The target is a WXG100 family type VII secretion target protein.

Target sequence: MSQAIVNPTELRRFANNLRQFNADLEERMKSLSSQLQNLHATWRDQEHQKFVEDFEHQIKAIGHFIEATNEHAPFLLRKAERIEDYLQQR

Starting binder sequence: SSSDSSEVKKLIKEIKESLAEILKIISKKPISPKDLKKILKLIVSIVSKAQKLIEMPEKMDDDDIKELNDLLKEAKKLLDELEEKLSQ

Structure prediction before any mutation:
């Protein structure tokens, strides 16, 4: 098995991209939730309300995963920093 | 070791497939409530798999990370397109 050192530039880009993506996705999920609530207020048909409720459950699930991924992004940045330190000391 | 690299590549492949399916749905006109629900389920699947990947960063190599960076760019573009379509 060959040993591979992860490229710290790419790992740092991924950590930063992940943080930006999560912030962007969180903003969009709030917008979608607001749009669905406005539709719910306009459409009082029970069939539309059931679709909206299913939608809201999916949006909440996405928010859960966003929070979990945000907890790991700082770990990726610290890993990139350690690799950069190792490479500079060679 | 066939398993560690295989699991990461399987998750990345599934994310790519989910993004491709979202693109197919967004390309339709108009997007129905059923279509939007399917897109949201695909997004849940993508973020769930991304969660699994960031929990095992030591199993990813440079190519995996580069591909994940590209997939995040694609996901962001798809969310832009979805939002634009929903505002029509």
């Amino acid at each position: 098995m060959s040993q591979a050192i992860v490229n710290p530039t790419e790992l740092r880009r991924f950590a930063n991209n992940l943080r930006q993506f999560n912030a962007d996705l969180e903003e969009r999920m709030k917008s979608l939730s607001s749009q669905l609530q406005n539709l719910h207020a306009t459409w009082r048909d029970q069939e539309h309300q059931k679709f909206v409720e299913d939608f809201e459950h999916q949006i909440k699930a996405i928010g859960h995963f966003i929070e979990a991924t945000n907890e790991h992004a700082p770990f990726l940045l610290r890993k990139a920093e350690r690799i950069e330190d190792y490479l500079q000391q060679r | 070791s066939s398993s560690d690299s295989s699991e990461v590549k399987k998750l990345i492949k599934e994310i790519k497939e989910s993004l491709a399916e979202i693109l197919k749905i967004i390309s339709k006109k108009p997007i129905s409530p059923k279509d939007l629900k399917k897109i949201l389920k695909l997004i849940v699947s993508i973020v769930s798999k991304a969660q699994k990947l960031i929990e095992m960063p030591e199993k990813m190599d440079d190519d995996d990370i580069k591909e994940l960076n590209d997939l995040l760019k694609e996901a962001k573009k798809l969310l832009d397109e979805l939002e634009e379509k929903l505002s029509q």

All structures and binding changes described here are predictions of a computational model, not experimental observations.

The first trial makes the substitution K76I in helix 3 of the binder, and its predicted effect on binding is favorable. The lysine forms a salt bridge with target D24. Isoleucine gives up that pairing and lies against target F21, D24 and L25, which suggests that covering this largely nonpolar patch is worth more than the charge pair. The variant becomes the template, the best design so far, on which the next trial is built.

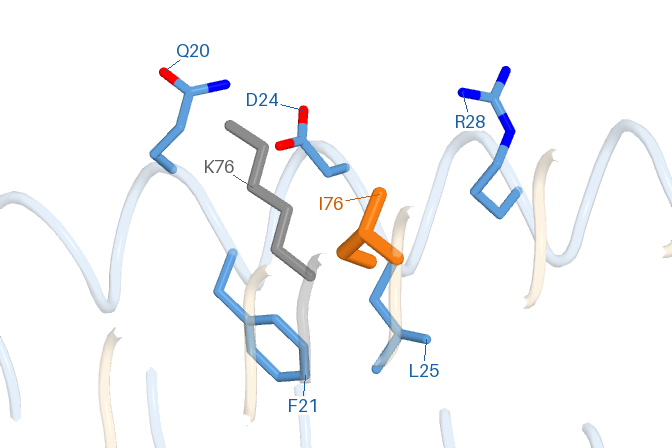
K76I near target F21, D24 and L25, with the old side chain in gray, the new one in orange and the target's residues in blue. The close-ups each come from a single predicted structure, whose polar contacts are dashed; the text follows the consensus of the predictions, so the two can differ.

When the P33V/I76Y variant is set against the template, its predicted binding is inferior. In helix 2, valine keeps the proline's contact with target W43 and adds target F51. The tyrosine at binder position 76 hydrogen-bonds to target D24 and the backbone of Q20 and F21, but loses L25. Polar bonds may be a poor exchange for that nonpolar contact, although either substitution could be responsible. Neither is kept.

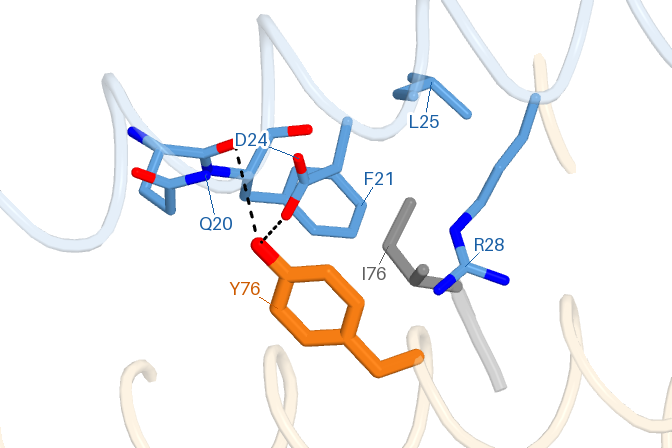
I76Y with target Q20, F21, D24 and L25.

With E55Y in helix 2, the computed affinity appears higher than the template's. The glutamate only grazes target H72, whereas tyrosine rests against it, and binder P57 gains contact with target K79. An aromatic ring offers a histidine a broad, flat surface, a likely source of the gain. Y55 joins the template.

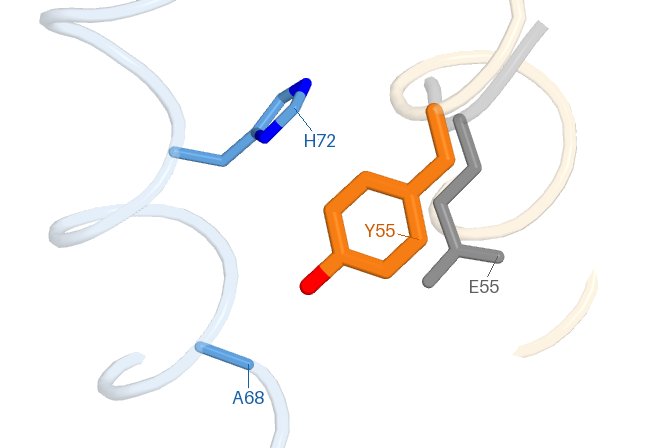
E55Y with target A68 and H72.

The next trial compares Q51K with the template, and the two are predicted to bind about equally. The glutamine, in helix 2, touches target F65 and T69, while lysine retains only F65. Both side chains have a run of methylene groups that can lie along an aromatic ring, which may make them interchangeable here. The template keeps Q51.

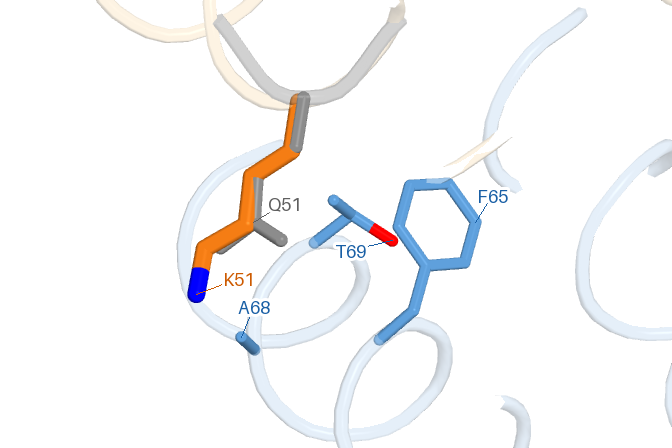
Q51K with target F65, A68 and T69.

The S87A variant is modelled as engaging the target about as strongly as the template does. This residue lies at the end of helix 3, and serine and alanine alike scarcely reach target Q35. The hydroxyl seems to contribute little, and the substitution is not adopted.

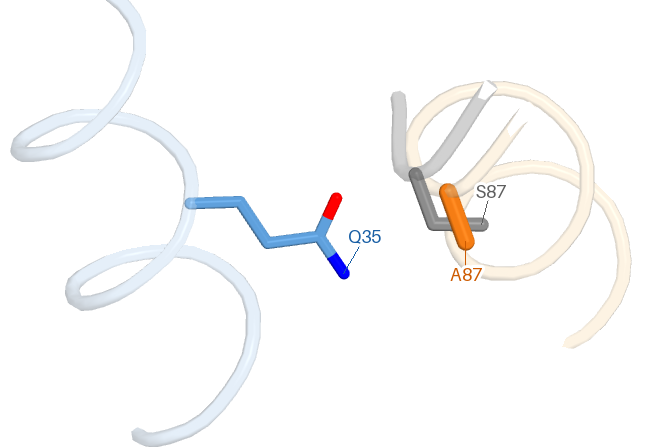
S87A beside target Q35.

Predicted binding is severely impaired in the L72I variant. The leucine, in helix 3, rests on target F21, and isoleucine keeps that contact and adds target N17. Elsewhere, binder I54 trades target F65 for T69, and binder P57 loses target K79. The local contacts do not explain so large a loss. Isoleucine branches at its β-carbon, close to the backbone, and that shape may disturb how the helices sit together. L72 stays.

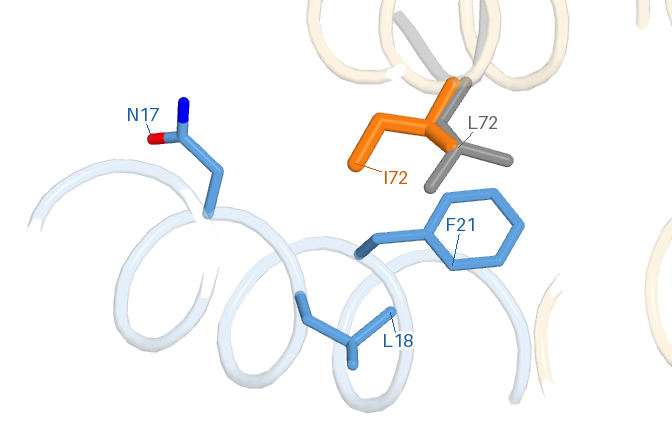
L72I with target N17, L18 and F21.

The combined effect of E58T, D62S and D80K on binding is predicted to be detrimental. At binder position 58, a salt bridge to target K79 gives way to contact with target V6. In helix 3, S62 hydrogen-bonds to target E10, which the aspartate simply touches, and K80 replaces a salt bridge to target R28 with a contact between like charges. That charge reversal is a plausible cause, but the trial does not isolate it. The set is discarded.

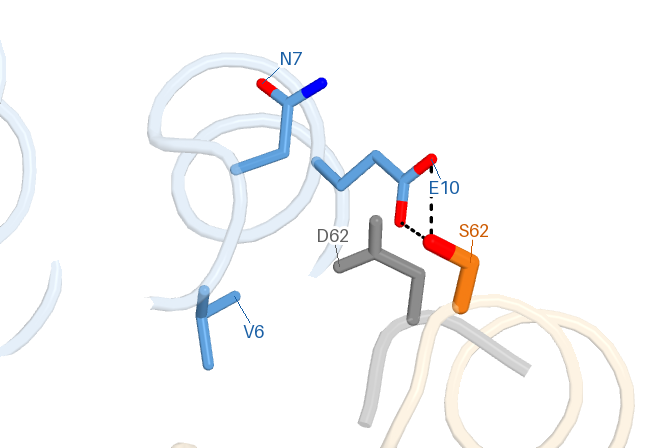
D62S with target V6, N7 and E10.

Measured against the template by prediction alone, the V47L/E58T variant is the superior binder. V47, in helix 2, touches target F21 and F65, and the longer leucine also reaches target L25 and I62, apparently filling a hydrophobic hollow more completely. Binder T58 stays against target K79 without the salt bridge. The added nonpolar contact is an attractive explanation, though the credit belongs to the pair, and both are carried forward.

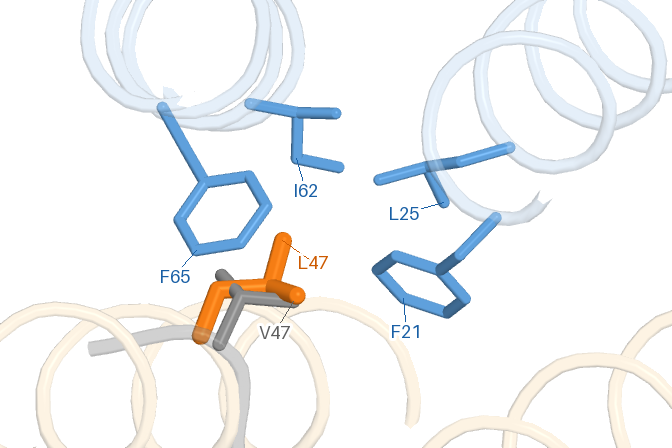
V47L among target F21, L25, I62 and F65.

For S5E/D61N/L72M, the expected affinity is about the same as the template's. Binder position 5, in helix 1, and position 61, in a loop, make no persistent contact with the target before or after. M72 keeps the leucine's contact with target F21 and extends to F14. Methionine, like leucine, has no β-branch, so its apparent tolerance fits the idea that shape underlies the L72I result. The template is unchanged.

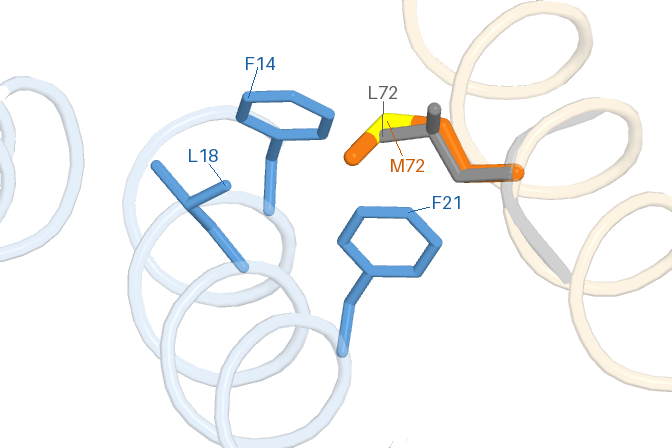
L72M with target F14, L18 and F21.

Between Q51T and the template, the variant is predicted to bind far more weakly. Threonine touches target F65, just as glutamine does, and binder I54 even gains target H72, so the contacts leave the drop unexplained. Threonine is short, β-branched and less suited to a helix than glutamine or lysine, and it may cover the ring less well or strain helix 2. It is not kept.

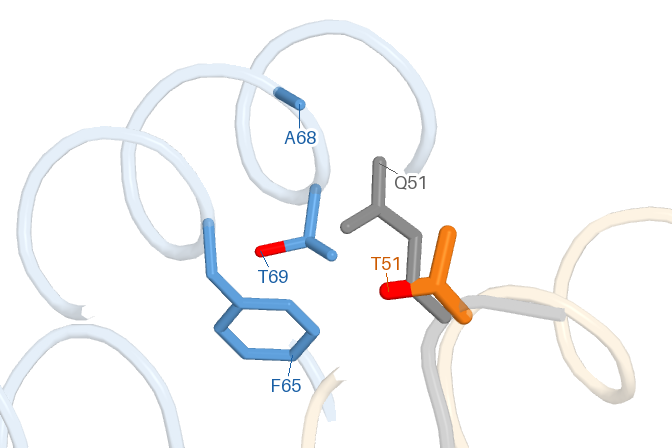
Q51T with target F65, A68 and T69.

The I31Y/L47I variant is computed to engage the target much less strongly than the template does. Binder position 31, in a loop, only skims target W43 with either side chain. I47 keeps target L25, I62 and F65 but loses F21, and nearby V44 of the binder loses target A61. This suggests that the hollow suits leucine's shape, although a cost from the tyrosine cannot be excluded. Both substitutions are dropped.

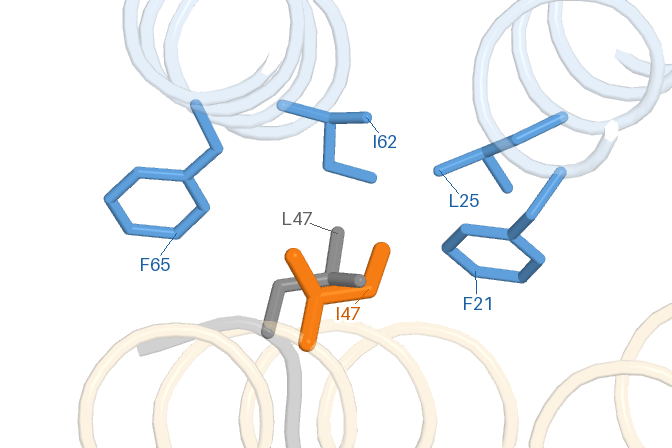
L47I among target F21, L25, I62 and F65.

With Q51K, P57V and N69T together, predicted binding is improved. K51 preserves the contact with target F65. At the end of helix 2, V57 keeps the proline's contact with target L76 and adds target F14. Binder T69, in helix 3, still touches target N17 but lacks the asparagine's hydrogen bond. Binder T58 now meets target V6 and L11, and binder D62 hydrogen-bonds to target N7, suggesting a closer fit around the target's N-terminal end. Q51K alone was neutral in an earlier template, which points toward the other substitutions or the combination. All three enter the template.

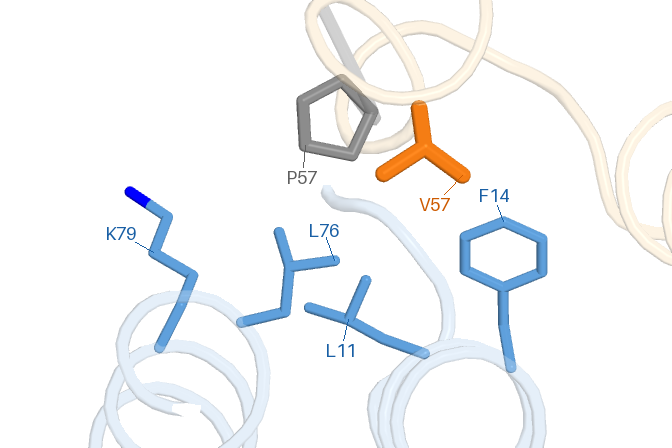
P57V with target L11, F14, L76 and K79.

The predicted effect of L36G, L47A and I54L together is strongly detrimental. In the template, these helix 2 residues cover a long hydrophobic stretch: L36 meets target F51, L47 fills its hollow, and I54 touches target F14, L18, F65 and T69. The variant cannot be placed reliably on the target, so its contacts are unknown. Glycine and alanine remove much nonpolar surface, a likely cost, but the share of each substitution, including I54L, is unresolved. None is retained.

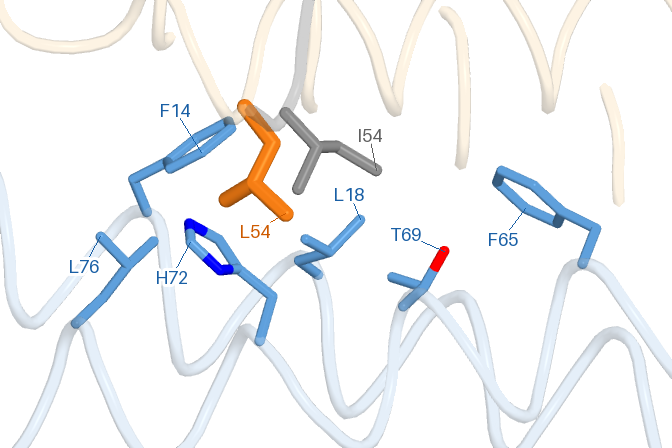
I54L with target F14, L18, F65 and T69.

Set against the template, D62Q is nearly indistinguishable in modelled binding. The aspartate touches target N7 and E10 and hydrogen-bonds to N7, while glutamine keeps only E10. Either that bond is worth little, or removing a negative charge beside the target's glutamate offsets its loss. D62 remains.

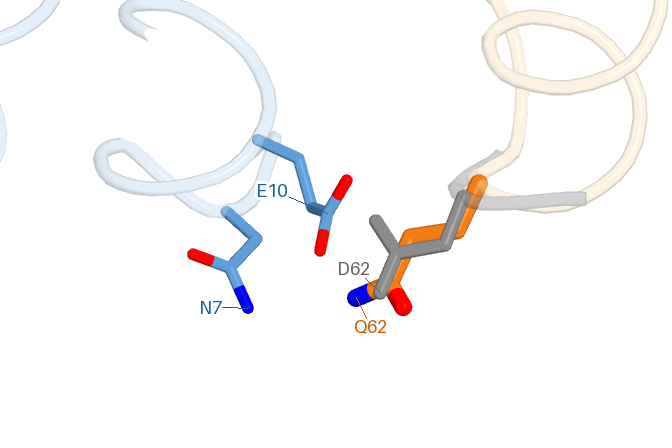
D62Q with target N7 and E10.

The I76M variant seems, by computation, to have much the same affinity as the template. Methionine covers target F21, D24 and L25 as isoleucine does. This patch appears to need an aliphatic side chain without being particular about its branching. The template keeps I76.

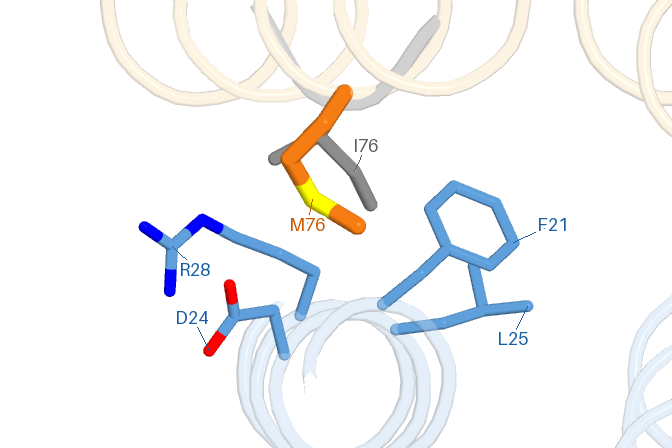
I76M with target F21, D24 and L25.

Compared with the template, I43V is expected to bind about equally well. Both side chains, in helix 2, make only marginal contact with target I62, so shortening the residue by one carbon probably uncovers little. The substitution is not taken up.

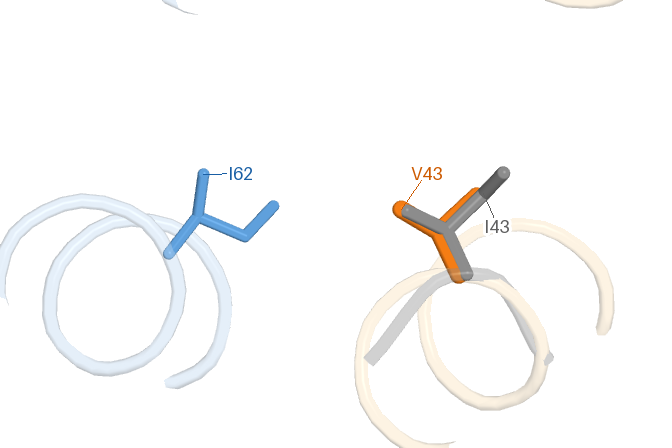
I43V beside target I62.

The K41E/Y55F variant is predicted to engage the target about as strongly as the template does. Binder position 41 hardly reaches target Q58 with either charge. Binder F55 lies against target H72 as tyrosine does, supporting the inference that the ring matters more than its hydroxyl. Neither substitution is carried forward.

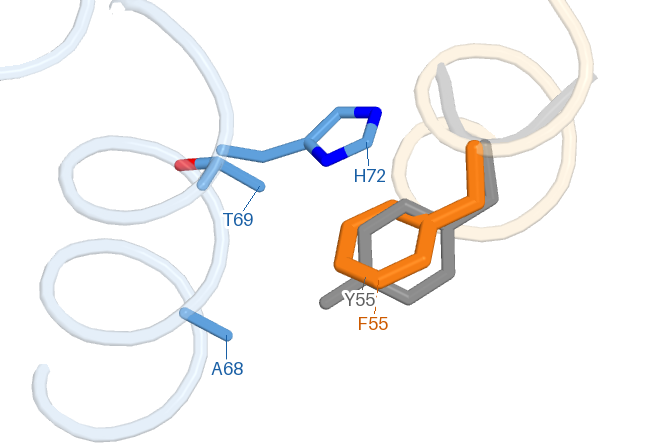
Y55F with target A68, T69 and H72.

The best design overall is the template established by Q51K/P57V/N69T. It carries V47L, Q51K, E55Y, P57V, E58T, N69T and K76I, and it is predicted to bind far better than the starting design, with a confidently modelled interface.

Final binder sequence: SSSDSSEVKKLIKEIKESLAEILKIISKKPISPKDLKKILKLIVSILSKAKKLIYMVTKMDDDDIKELTDLLKEAIKLLDELEEKLSQ

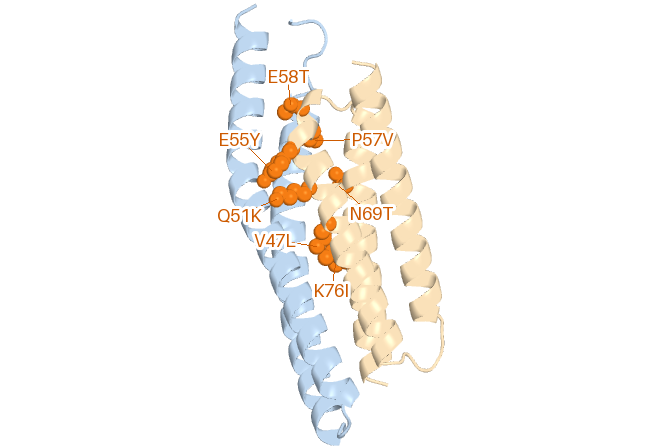
The final complex, with the target in pale blue, the binder in pale orange and the side chains that differ from the start as orange spheres.

For this target, the predictions favor a continuous nonpolar face formed by binder helices 2 and 3. At its center, binder L47 fits among target F21, L25, I62 and F65, while binder L72 and I76 also cover F21. Leucine is favored at 47, leucine or apparently methionine at 72, and isoleucine or methionine at 76. Binder I54, V57, I65 and L68 surround target F14, and binder L36, L40 and V44 continue the face along target F51, F55 and I62.

Toward the edges, the predictions favor an aromatic ring at binder position 55 against target H72, and a long side chain, glutamine or lysine, at 51 against target F65. Salt bridges persist from binder K37 to target D54 and from binder D80 and E83 to target R28, although none is tested alone. Binder positions 5, 41, 43, 61, 62 and 87 appear tolerant of the changes tried in the neutral trials.

The clearest things to avoid are isoleucine at binder position 72 and threonine at 51, each of which carries a large predicted penalty on its own. Isoleucine at 47, tyrosine at 76, lysine at 80 and very small residues at 36 and 47 are also suspect, though they appear only in combinations. In general, the predictions reward nonpolar side chains whose shape fits the target's aromatic and aliphatic surface, even where a salt bridge or hydrogen bond is given up.